Mutational analysis of a 79-residue minibinder against TsaB

The target is TsaB, the type 1 dimerization subunit of the tRNA (adenosine(37)-N6)-threonylcarbamoyltransferase complex, from a Nitrospirota bacterium.

Target sequence: MYTLGLDTSLAEASAVLMKGRSVLCERRKRRSGSFSQDILGMVNGLFDDVSIDLADVDIFASAVGPGSFTGLRIGLGTAMGLADSFGKPVVGVGTLDAMARVCEDTRAAYLCPTIMAQRGQVYAALYSKMAGEPEKLTDDMEITVDSLAKMIDGDVFFTGDGFAPYASLLRDKIGHRVESAESPERSCAEGVALLACEMADRGELSAAPPAPRYVSRPQAELNLMKLQT

Starting binder, the first parent sequence: DDDDDEEDEEDEEEGEEIIEQIIELVMSLARRIRKSPGEFIKFLRTLAKHYLKLIFPFENPDEVDDAVEEAIEEMERRM

A model of the two together, with the target as the first chain:
């Protein structure tokens, strides 16, 4: 089974082509201030080094958030358009779930993928590793860093771009060991593809098209704040 | 810490650049898809419709259809 996974919700966009659980090709690109044109080029490039074509993909998958508002729309729109064009299923995967799925090995009791949100806030969810495999403990949250720290009652491994700006505060407020990965070994797109494949194996694919999960509208709020001052 | 430009949403919401990206994707994938010119037009229409509806969920449907036809016209010029 061939799966094409996309993530455009993070600062580093990623795309992956998988056969079963094995990565055949992967593209990553970290961009600041650029268009998502990079995801289209990354999708095309996935097929440069493989013997299959886009028509051979069985499942298309994309992150649905939380994350970059415009980035999510670009990635999901690409996945949906390709899937529909070839008469194939499309799967939406939570961004935090995908990050947790490919998180590095750790002895920490908790995993906490985090994504930058509004100032002083992150998108985050908590996962337990106490049973060996990650189990989701919370829904996806837009939460202050201070409140997030108060929820964590054990050693924790952070991943994603939401940690570094608040690392000192989190290390100070969490009374346990705080670990992090600055440059994850595995892409978020791999997590998206793995979860989509696992959903397909369990017969859990929805007929309803996926939709992005929008948590904030920072541009509209920023514009209003500027007008009021 | 740049609140005015912390996300690239404003640049990516410009309709003409998004249409151009859709056209470039279809044209760059042409060698991987053995389709007649008419099948490429159907493929472009399908992709553009989903993409534009997701990018502009509150737009008038006629405006979305106009943008799709504009993309098709540009692709025909490039063929």
């Amino acid at each position: 089974m061939y799966t094409l996974g996309l993530d455009t919700s993070l600062a580093e966009a990623s795309a992956v082509l998988m056969k079963g659980r094995s990565v055949l090709c992967e593209r990553r690109k970290r961009r600041s201030g650029s268009f998502s044109q990079d995801i289209l080029g990354m999708v095309n490039g996935l097929f440069d080094d493989v013997s299959i074509d886009l028509a051979d993909v069985d499942i298309f998958a994309s992150a649905v958030g939380p994350g970059s508002f415009t980035g999510l729309r670009i990635g999901l729109g690409t996945a949906m358009g390709l899937a529909d064009s070839f008469g194939k299923p499309v799967v939406g995967v939570g961004t935090l779930d995908a990050m947790a799925r490919v998180c590095e090995d750790t002895r920490a009791a908790y995993l906490c993928p985090t994504i930058m949100a509004q100032r002083g806030q992150v998108y985050a969810a908590l996962y337990s590793k106490m049973a060996g495999e990650p189990e989701k403990l919370t829904d996806d949250m837009e939460i202050t860093v201070d409140s997030l720290a108060k929820m964590i009652d054990g050693d924790v491994f952070f991943t994603g771009d939401g940690f570094a700006p608040y690392a000192s505060l989190l290390r100070d407020k969490i009374g346990h060991r705080v670990e992090s990965a600055e440059s994850p070994e595995r892409s978020c797109a791999e997590g998206v593809a793995l979860l989509a494949c696992e959903m397909a194996d369990r017969g859990e694919l929805s007929a309803a098209p996926p939709a992005p999960r929008y948590v904030s509208r920072p541009q509209a709020e920023l514009n209003l704040m500027k007008l009021q001052t | 810490d740049d609140d005015d430009d912390e996300e690239d949403e404003e640049d990516e919401e410009e309709g003409e650049e998004i249409i151009e990206q859709i056209i470039e994707l279809v044209m760059s994938l042409a060698r991987r898809i053995r389709k007649s010119p008419g099948e490429f037009i159907k493929f472009l229409r399908t992709l553009a419709k989903h993409y534009l509806k997701l990018i502009f969920p509150f737009e008038n449907p006629d405006e979305v259809d106009d943008a799709v036809e504009e993309a098709i016209e540009e692709m025909e010029r490039r063929m």

All structures and outcomes described here are computed predictions, and none comes from an experiment.

(1) The first variant combines E10L, E24D, L29Q and R31S in binder helix 1. E24 hydrogen-bonds to target Q37, L29 rests against target N44 and L54, R31 grazes target D48, and E10 has no stable contact. Predicted binding is essentially unchanged, and the parent sequence is kept. In a shifted pose, D24 loses the bond to Q37, while Q29 gains one to N44 and still touches target L54. The loss and gain may offset each other.

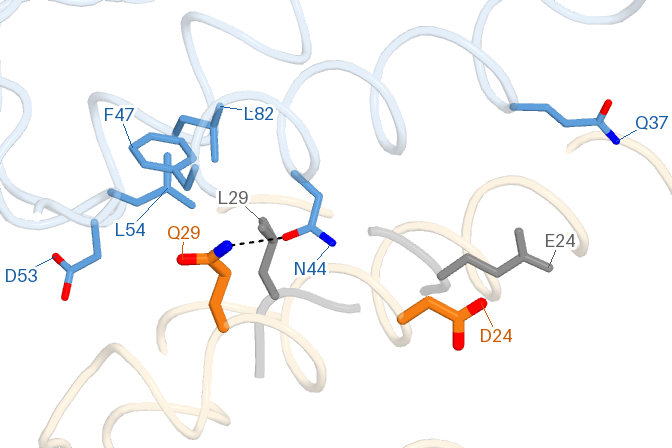
L29Q and E24D, with old side chains in gray, new ones in orange, and target residues including Q37, N44 and L54 in blue. Dashes in these pictures mark polar contacts in a single prediction; some don't hold up in repeat predictions, and the text doesn't count them.

(2) E6G in helix 1 and K42R in helix 2 replace binder residues that have no lasting contact with the target. The variant is level with the parent sequence in predicted binding and is not retained. The pose moves, but neither new residue engages the target, which probably explains the lack of effect.

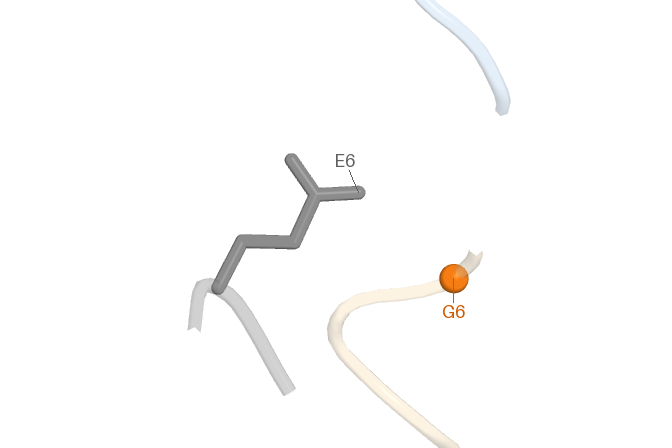
E6G, with the old binder overlaid on the new pose and no target residue near enough to draw.

(3) E12M is paired with I55Q. E12 in helix 1 has no regular partner, whereas I55 in helix 2 lies against target I74 and hydrogen-bonds through its backbone to target R73. Predicted binding stays about the same, so the parent sequence stands. The binder shifts, leaving M12 free and Q55 only brushing target T70, R73 and I74. Close packing at position 55 thus appears dispensable in this background.

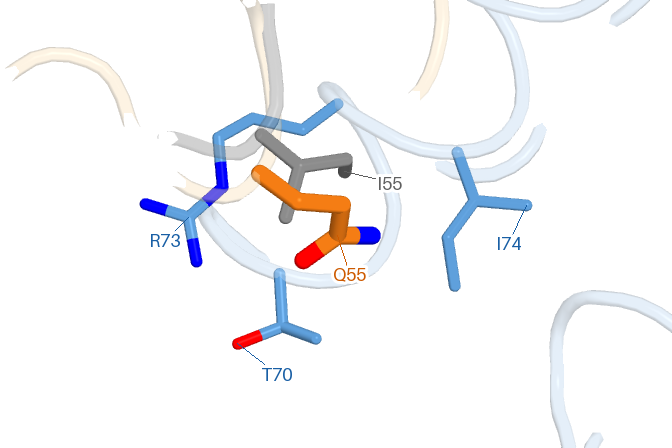
I55Q beside target T70, R73 and I74.

(4) Y51K replaces a helix 2 tyrosine that covers target I74, G77 and T78. Predicted binding is weaker, and the mutation is dropped. The variant cannot be placed reliably on the target. A likely reason is that this largely nonpolar patch offers no partner for the buried charge of a lysine.

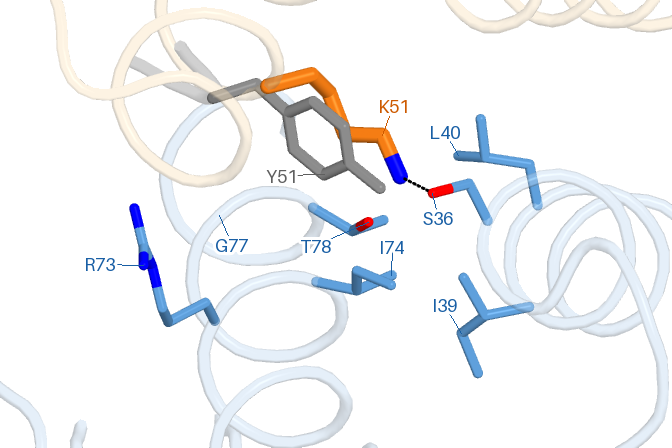
Y51K among target residues including L40, I74, G77 and T78.

(5) E17Y and I22L both fall in helix 1, where E17 contacts target F35 and I22 just reaches target L40. There is no appreciable change in predicted binding, and neither mutation is kept. After a shift in pose, neither new side chain holds a contact, suggesting that the original contacts contribute little.

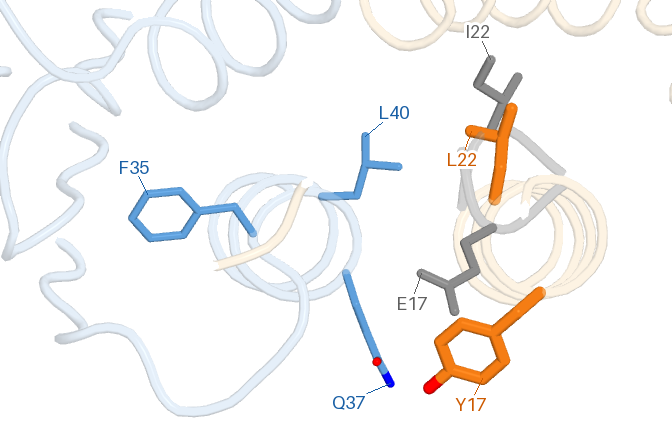
E17Y and I22L with target F35, Q37 and L40.

(6) Helix 1 receives D8Y, E9L, E13N and I22R. E9 and I22 lightly touch target T70 and L40, respectively, while D8 and E13 have no consistent partners. The variant has weaker predicted binding and is discarded. No dependable pose emerges. Arginine may be poorly accommodated near the hydrophobic L40, although its effect cannot be separated from those of the other mutations.

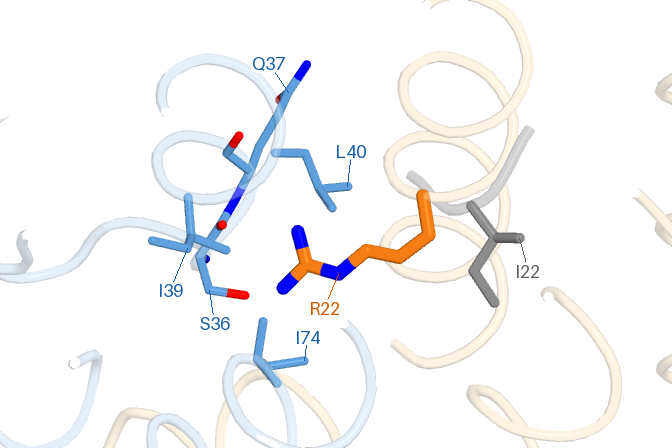
I22R, overlaid on the earlier pose, near target residues including Q37, L40 and I74.

(7) D8E and D11T alter noncontacting positions in helix 1, and F43I and L47M alter helix 2. There, F43 leans on target S85 and F86, and L47 on target G81. Predicted binding is comparable to that of the parent sequence, which remains in place. I43 keeps the same partners, M47 extends to target L82, and in the shifted pose the backbone of binder L54 bonds to target R73. The added contacts bring no evident benefit in this combination.

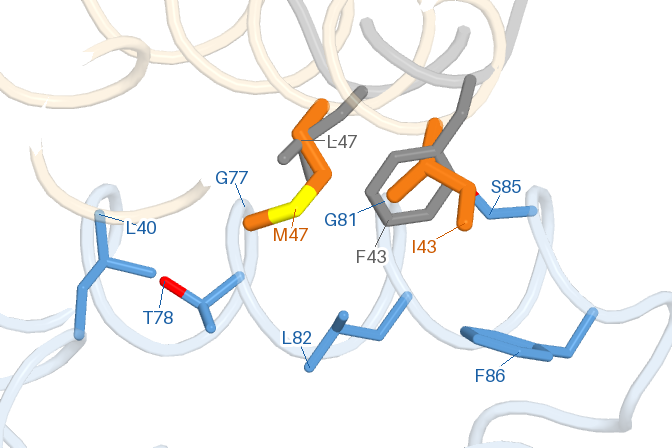
L47M and F43I facing target residues including G81, L82, S85 and F86.

(8) This variant carries D3A and L29I in helix 1 with F43I and L54Q in helix 2. D3 has no stable contact, L29 meets target N44 and L54, F43 meets target S85 and F86, and binder L54 sits against target L76 and P212. Predicted binding is stronger, and the variant becomes the parent sequence. The pose shifts, with Q54 lying along target R73, L76 and G77 and I29 retaining target L54. The backbones of Q54 and I43 hydrogen-bond to target R73 and S85, respectively, while binder L25 gains target N44 and binder T46 gains S85. Helix 2 may be better seated, but no single mutation can be credited.

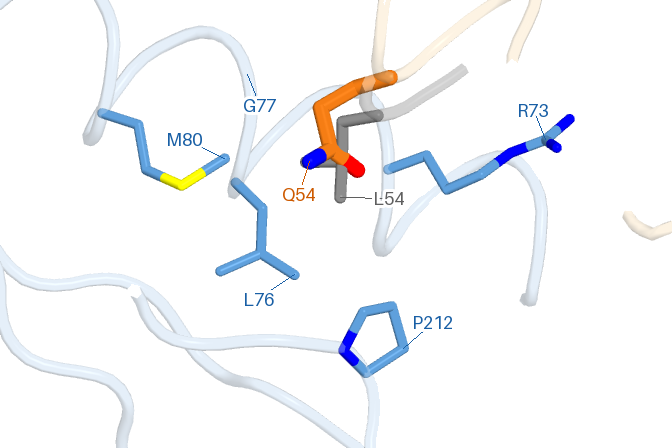
Binder L54Q with target R73, L76, G77, M80 and P212.

(9) E17N and I33V change helix 1, in which E17 now skims target Q37 and I33 touches target D53. Predicted binding hardly moves, and the parent sequence is retained. N17 settles against Q37 and V33 still reaches D53, so shorter side chains seem adequate at both sites.

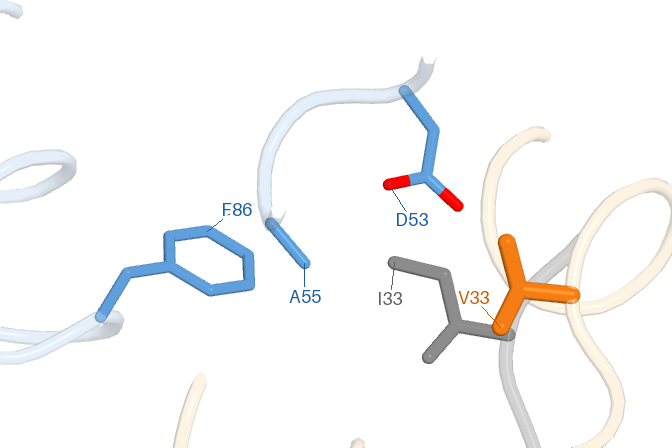
I33V near target D53, A55 and F86.

(10) D2S and I18V in helix 1 accompany L47N and Y51M in helix 2. D2 is free of the target, and I18 makes glancing contact with target L40. L47 covers target G81 and L82, while Y51 contacts target L40, I74 and T78 and hydrogen-bonds to T78. Predicted binding is much weaker, and the variant is set aside. It has no reliable pose. Placing a polar asparagine against G81 and L82 is a plausible cause, though the other mutations may contribute.

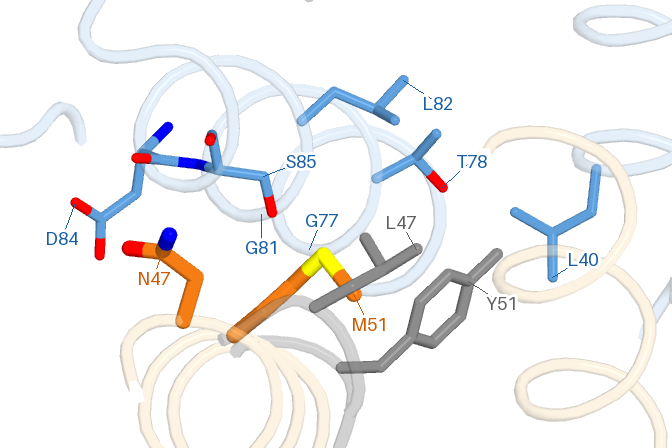
Y51M and L47N, overlaid on the earlier pose, with target residues including L40, T78, G81 and L82.

(11) L47M alone replaces the helix 2 leucine that lies over target G81 and L82. The result is stronger predicted binding, and M47 enters the parent sequence. Methionine has the same partners, so the contacts do not explain the gain. Its flexible, nonpolar chain may fit more closely over the glycine. The same mutation was part of the neutral variant 7, so its value may depend on the surrounding sequence.

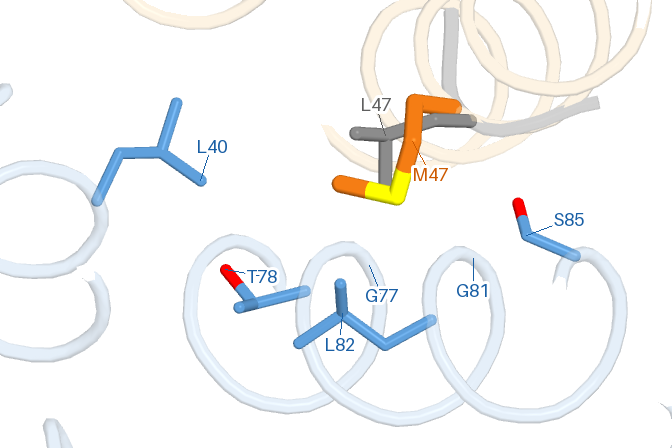
L47M with target residues including T78, G81 and L82.

(12) E17R, Q21K and S28H in helix 1 are combined with Y51E in helix 2. E17 touches target Q37, Q21 touches target Q37 and L40, and S28 hydrogen-bonds to target N44. Y51 spans target L40, I74, G77 and T78, bonding to the last. Predicted binding is far weaker, and none of the mutations is kept. No trustworthy pose is obtained. As with Y51K, a charge on this nonpolar patch is a likely cause, although the helix 1 mutations could also matter.

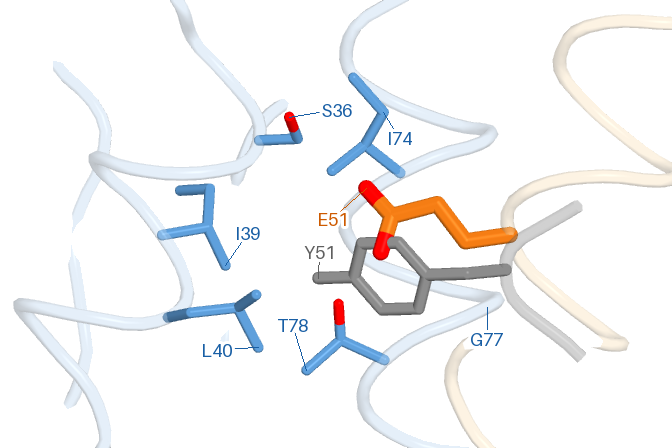
Y51E opposite target residues including L40, I74, G77 and T78.

(13) H50N replaces a helix 2 histidine that nestles against target M80, G81 and D84 and hydrogen-bonds to D84. This mutation makes predicted binding much weaker and is rejected. The binder's position becomes uncertain. Asparagine can also donate hydrogen bonds, but it probably lacks the reach and ring surface to bond to D84 while covering M80 and G81.

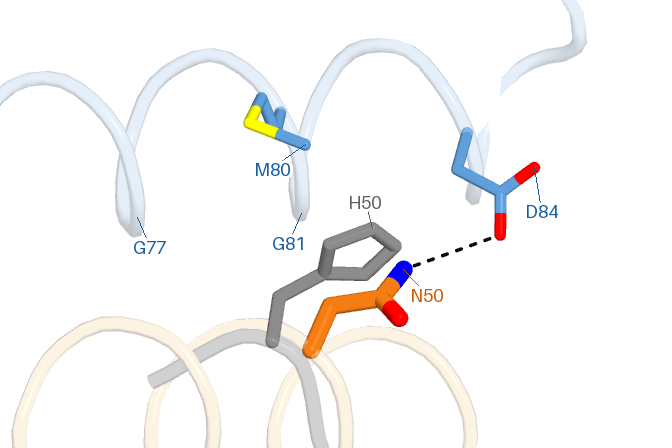
H50N with target G77, M80, G81 and D84.

(14) K42R is now made on its own, at a helix 2 lysine with no persistent target contact. Predicted binding is weaker, so the parent sequence keeps K42. R42 forms a hydrogen bond to the backbone of target S85, and binder R32 gains contact with target F47. These additions do not account for the outcome, and they show that an extra hydrogen bond need not improve a design.

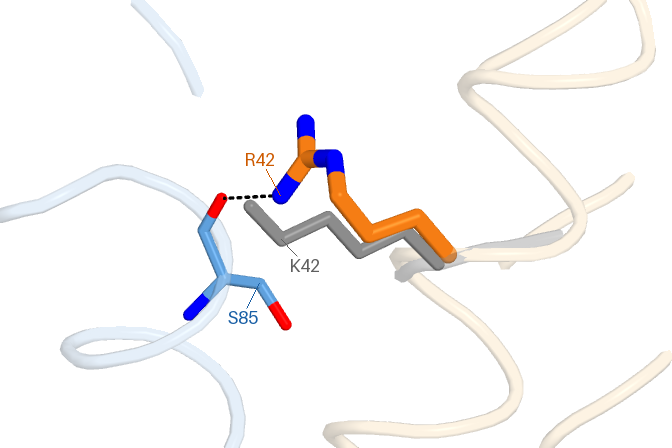
K42R beside target S85.

(15) E10A, Q21E and I29L in helix 1 are joined by H50L in helix 2. E10 grazes target S34, Q21 contacts target Q37 and L40, and I29 contacts target L54 and F86. H50 lies on target M80 and G81 and bonds to target D84. Much weaker predicted binding results, and the parent sequence stands. The variant lacks a well-defined pose. Leucine cannot reproduce the histidine's hydrogen bond, which, together with variant 13, points to H50L without isolating it.

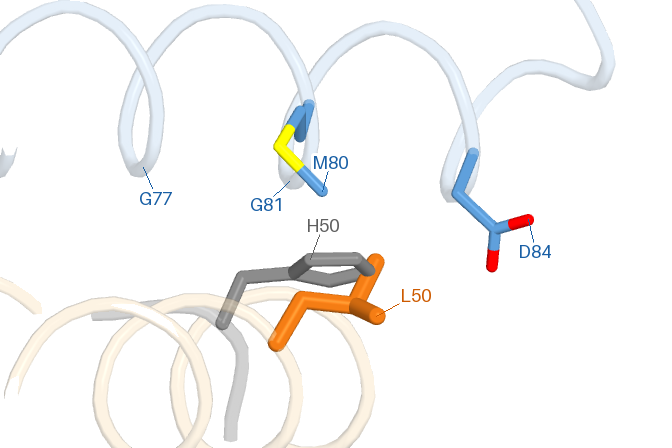
H50L with target G77, M80, G81 and D84.

(16) E17R is paired with Y51L. E17 in helix 1 touches target Q37, and Y51 in helix 2 covers target L40, I74, G77 and T78, with a hydrogen bond to T78. Predicted binding is stronger, and both mutations pass into the parent sequence. R17 has no stable contact, while L51 keeps the tyrosine's packing partners without its hydrogen bond. The patch therefore seems to need a well-fitting hydrophobic group more than a hydroxyl, although the gain cannot be assigned to either mutation alone.

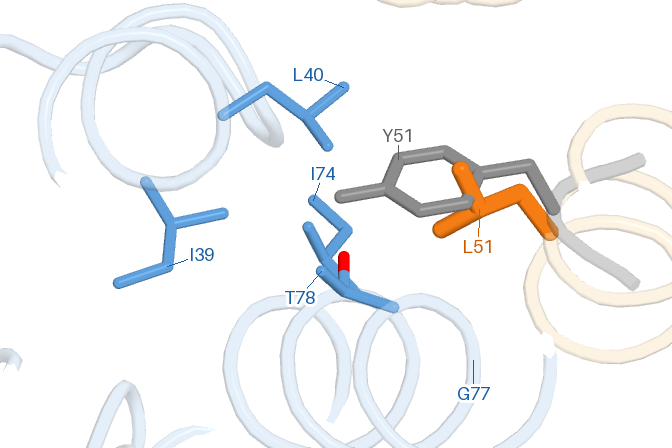
Y51L with target I39, L40, I74, G77 and T78.

(17) R32A replaces a helix 1 arginine that rests on target F47 and forms a salt bridge with target D48. Predicted binding becomes far weaker, and the arginine is retained. A32 touches target N44 in an altered pose. Binder L25 moves from N44 to target L40, binder Q21 loses L40, and binder S28 loses its bond to N44. The long, charged side chain probably helps hold this end of helix 1 in place.

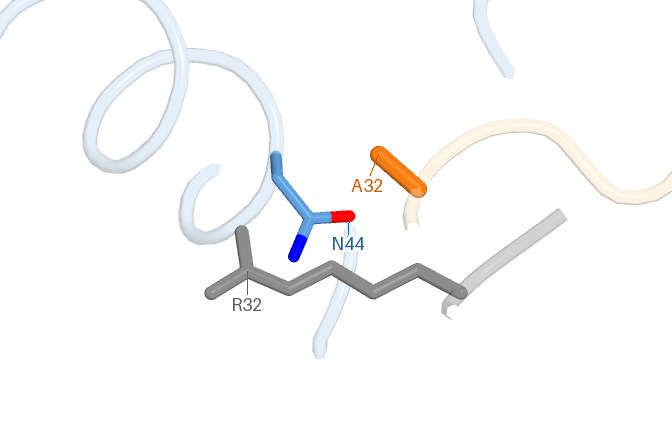
R32A near target N44, with the old binder overlaid on the new pose.

(18) Q21E in helix 1 is combined with K42R in helix 2. Q21 lies against target Q37 and L40, and K42 has no regular partner. The pair gives stronger predicted binding and is carried forward. In a shifted pose, E21 hydrogen-bonds to target S34 and S36 and to the backbone of target F35 and S36, while R42 bonds to the backbone of target S85. Binder L25 moves from target N44 onto S36, I39 and L40; binder S28 loses its bond to N44, and binder I29 leaves target L54. A carboxylate suits the exposed backbone amides at the start of a target helix, which may explain the gain. However, K42R alone and Q21E within variant 15 both accompany weaker predicted binding, so context probably matters.

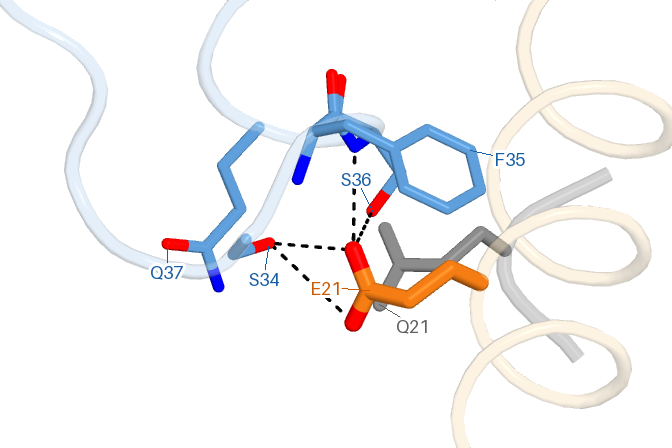
Q21E with target S34, F35, S36 and Q37, the old binder overlaid on the new pose.

Variant 18 is the best design overall, with a confidently modelled interface and much stronger predicted binding than the starting binder. It carries D3A, E17R, Q21E, L29I, K42R, F43I, L47M, Y51L and L54Q.

Final binder sequence: DDADDEEDEEDEEEGERIIEEIIELVMSIARRIRKSPGEFIRILRTMAKHLLKQIFPFENPDEVDDAVEEAIEEMERRM

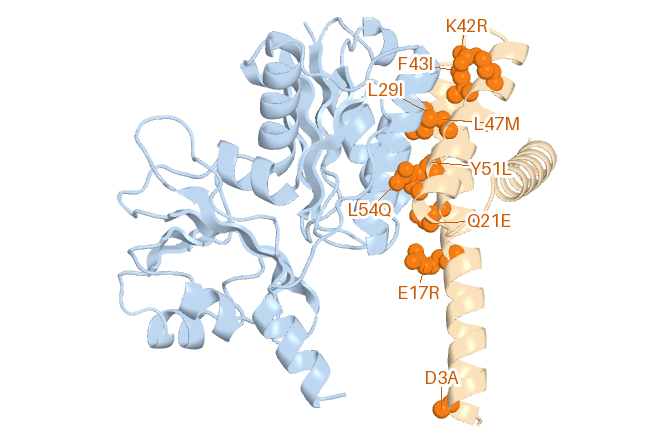
The final complex, with the target in pale blue, the binder in pale orange, and side chains that differ from the start as orange spheres.

The predictions favor a binder whose helix 2 lies closely along the target helix from R73 to S85. Histidine is preferred at binder position 50, where it covers target G77, M80 and G81 and bonds to D84. Hydrophobic side chains flank it, with methionine at 47 over target T78, G81 and L82, and leucine at 51 over target I74 and G77. Glutamine at 54 extends this surface to target R73 and L76, though its contribution is not isolated.

On helix 1, the predictions favor arginine at 32, which in the final pose bonds to target N44 and forms a salt bridge with target D53. Nonpolar binder residues L25 and I29 cover target L40, and binder I33 meets target L54 and F86. In the final background, which includes R42, glutamate at 21 suits the hydrogen-bond donors of target S34 to S36.

The predictions disfavor charge at binder position 51, replacement of H50 and truncation of R32. With less certainty, they also argue against a polar residue at 47 or arginine at 22. The binder's acidic N-terminal stretch makes little target contact and shows no clear side-chain preference.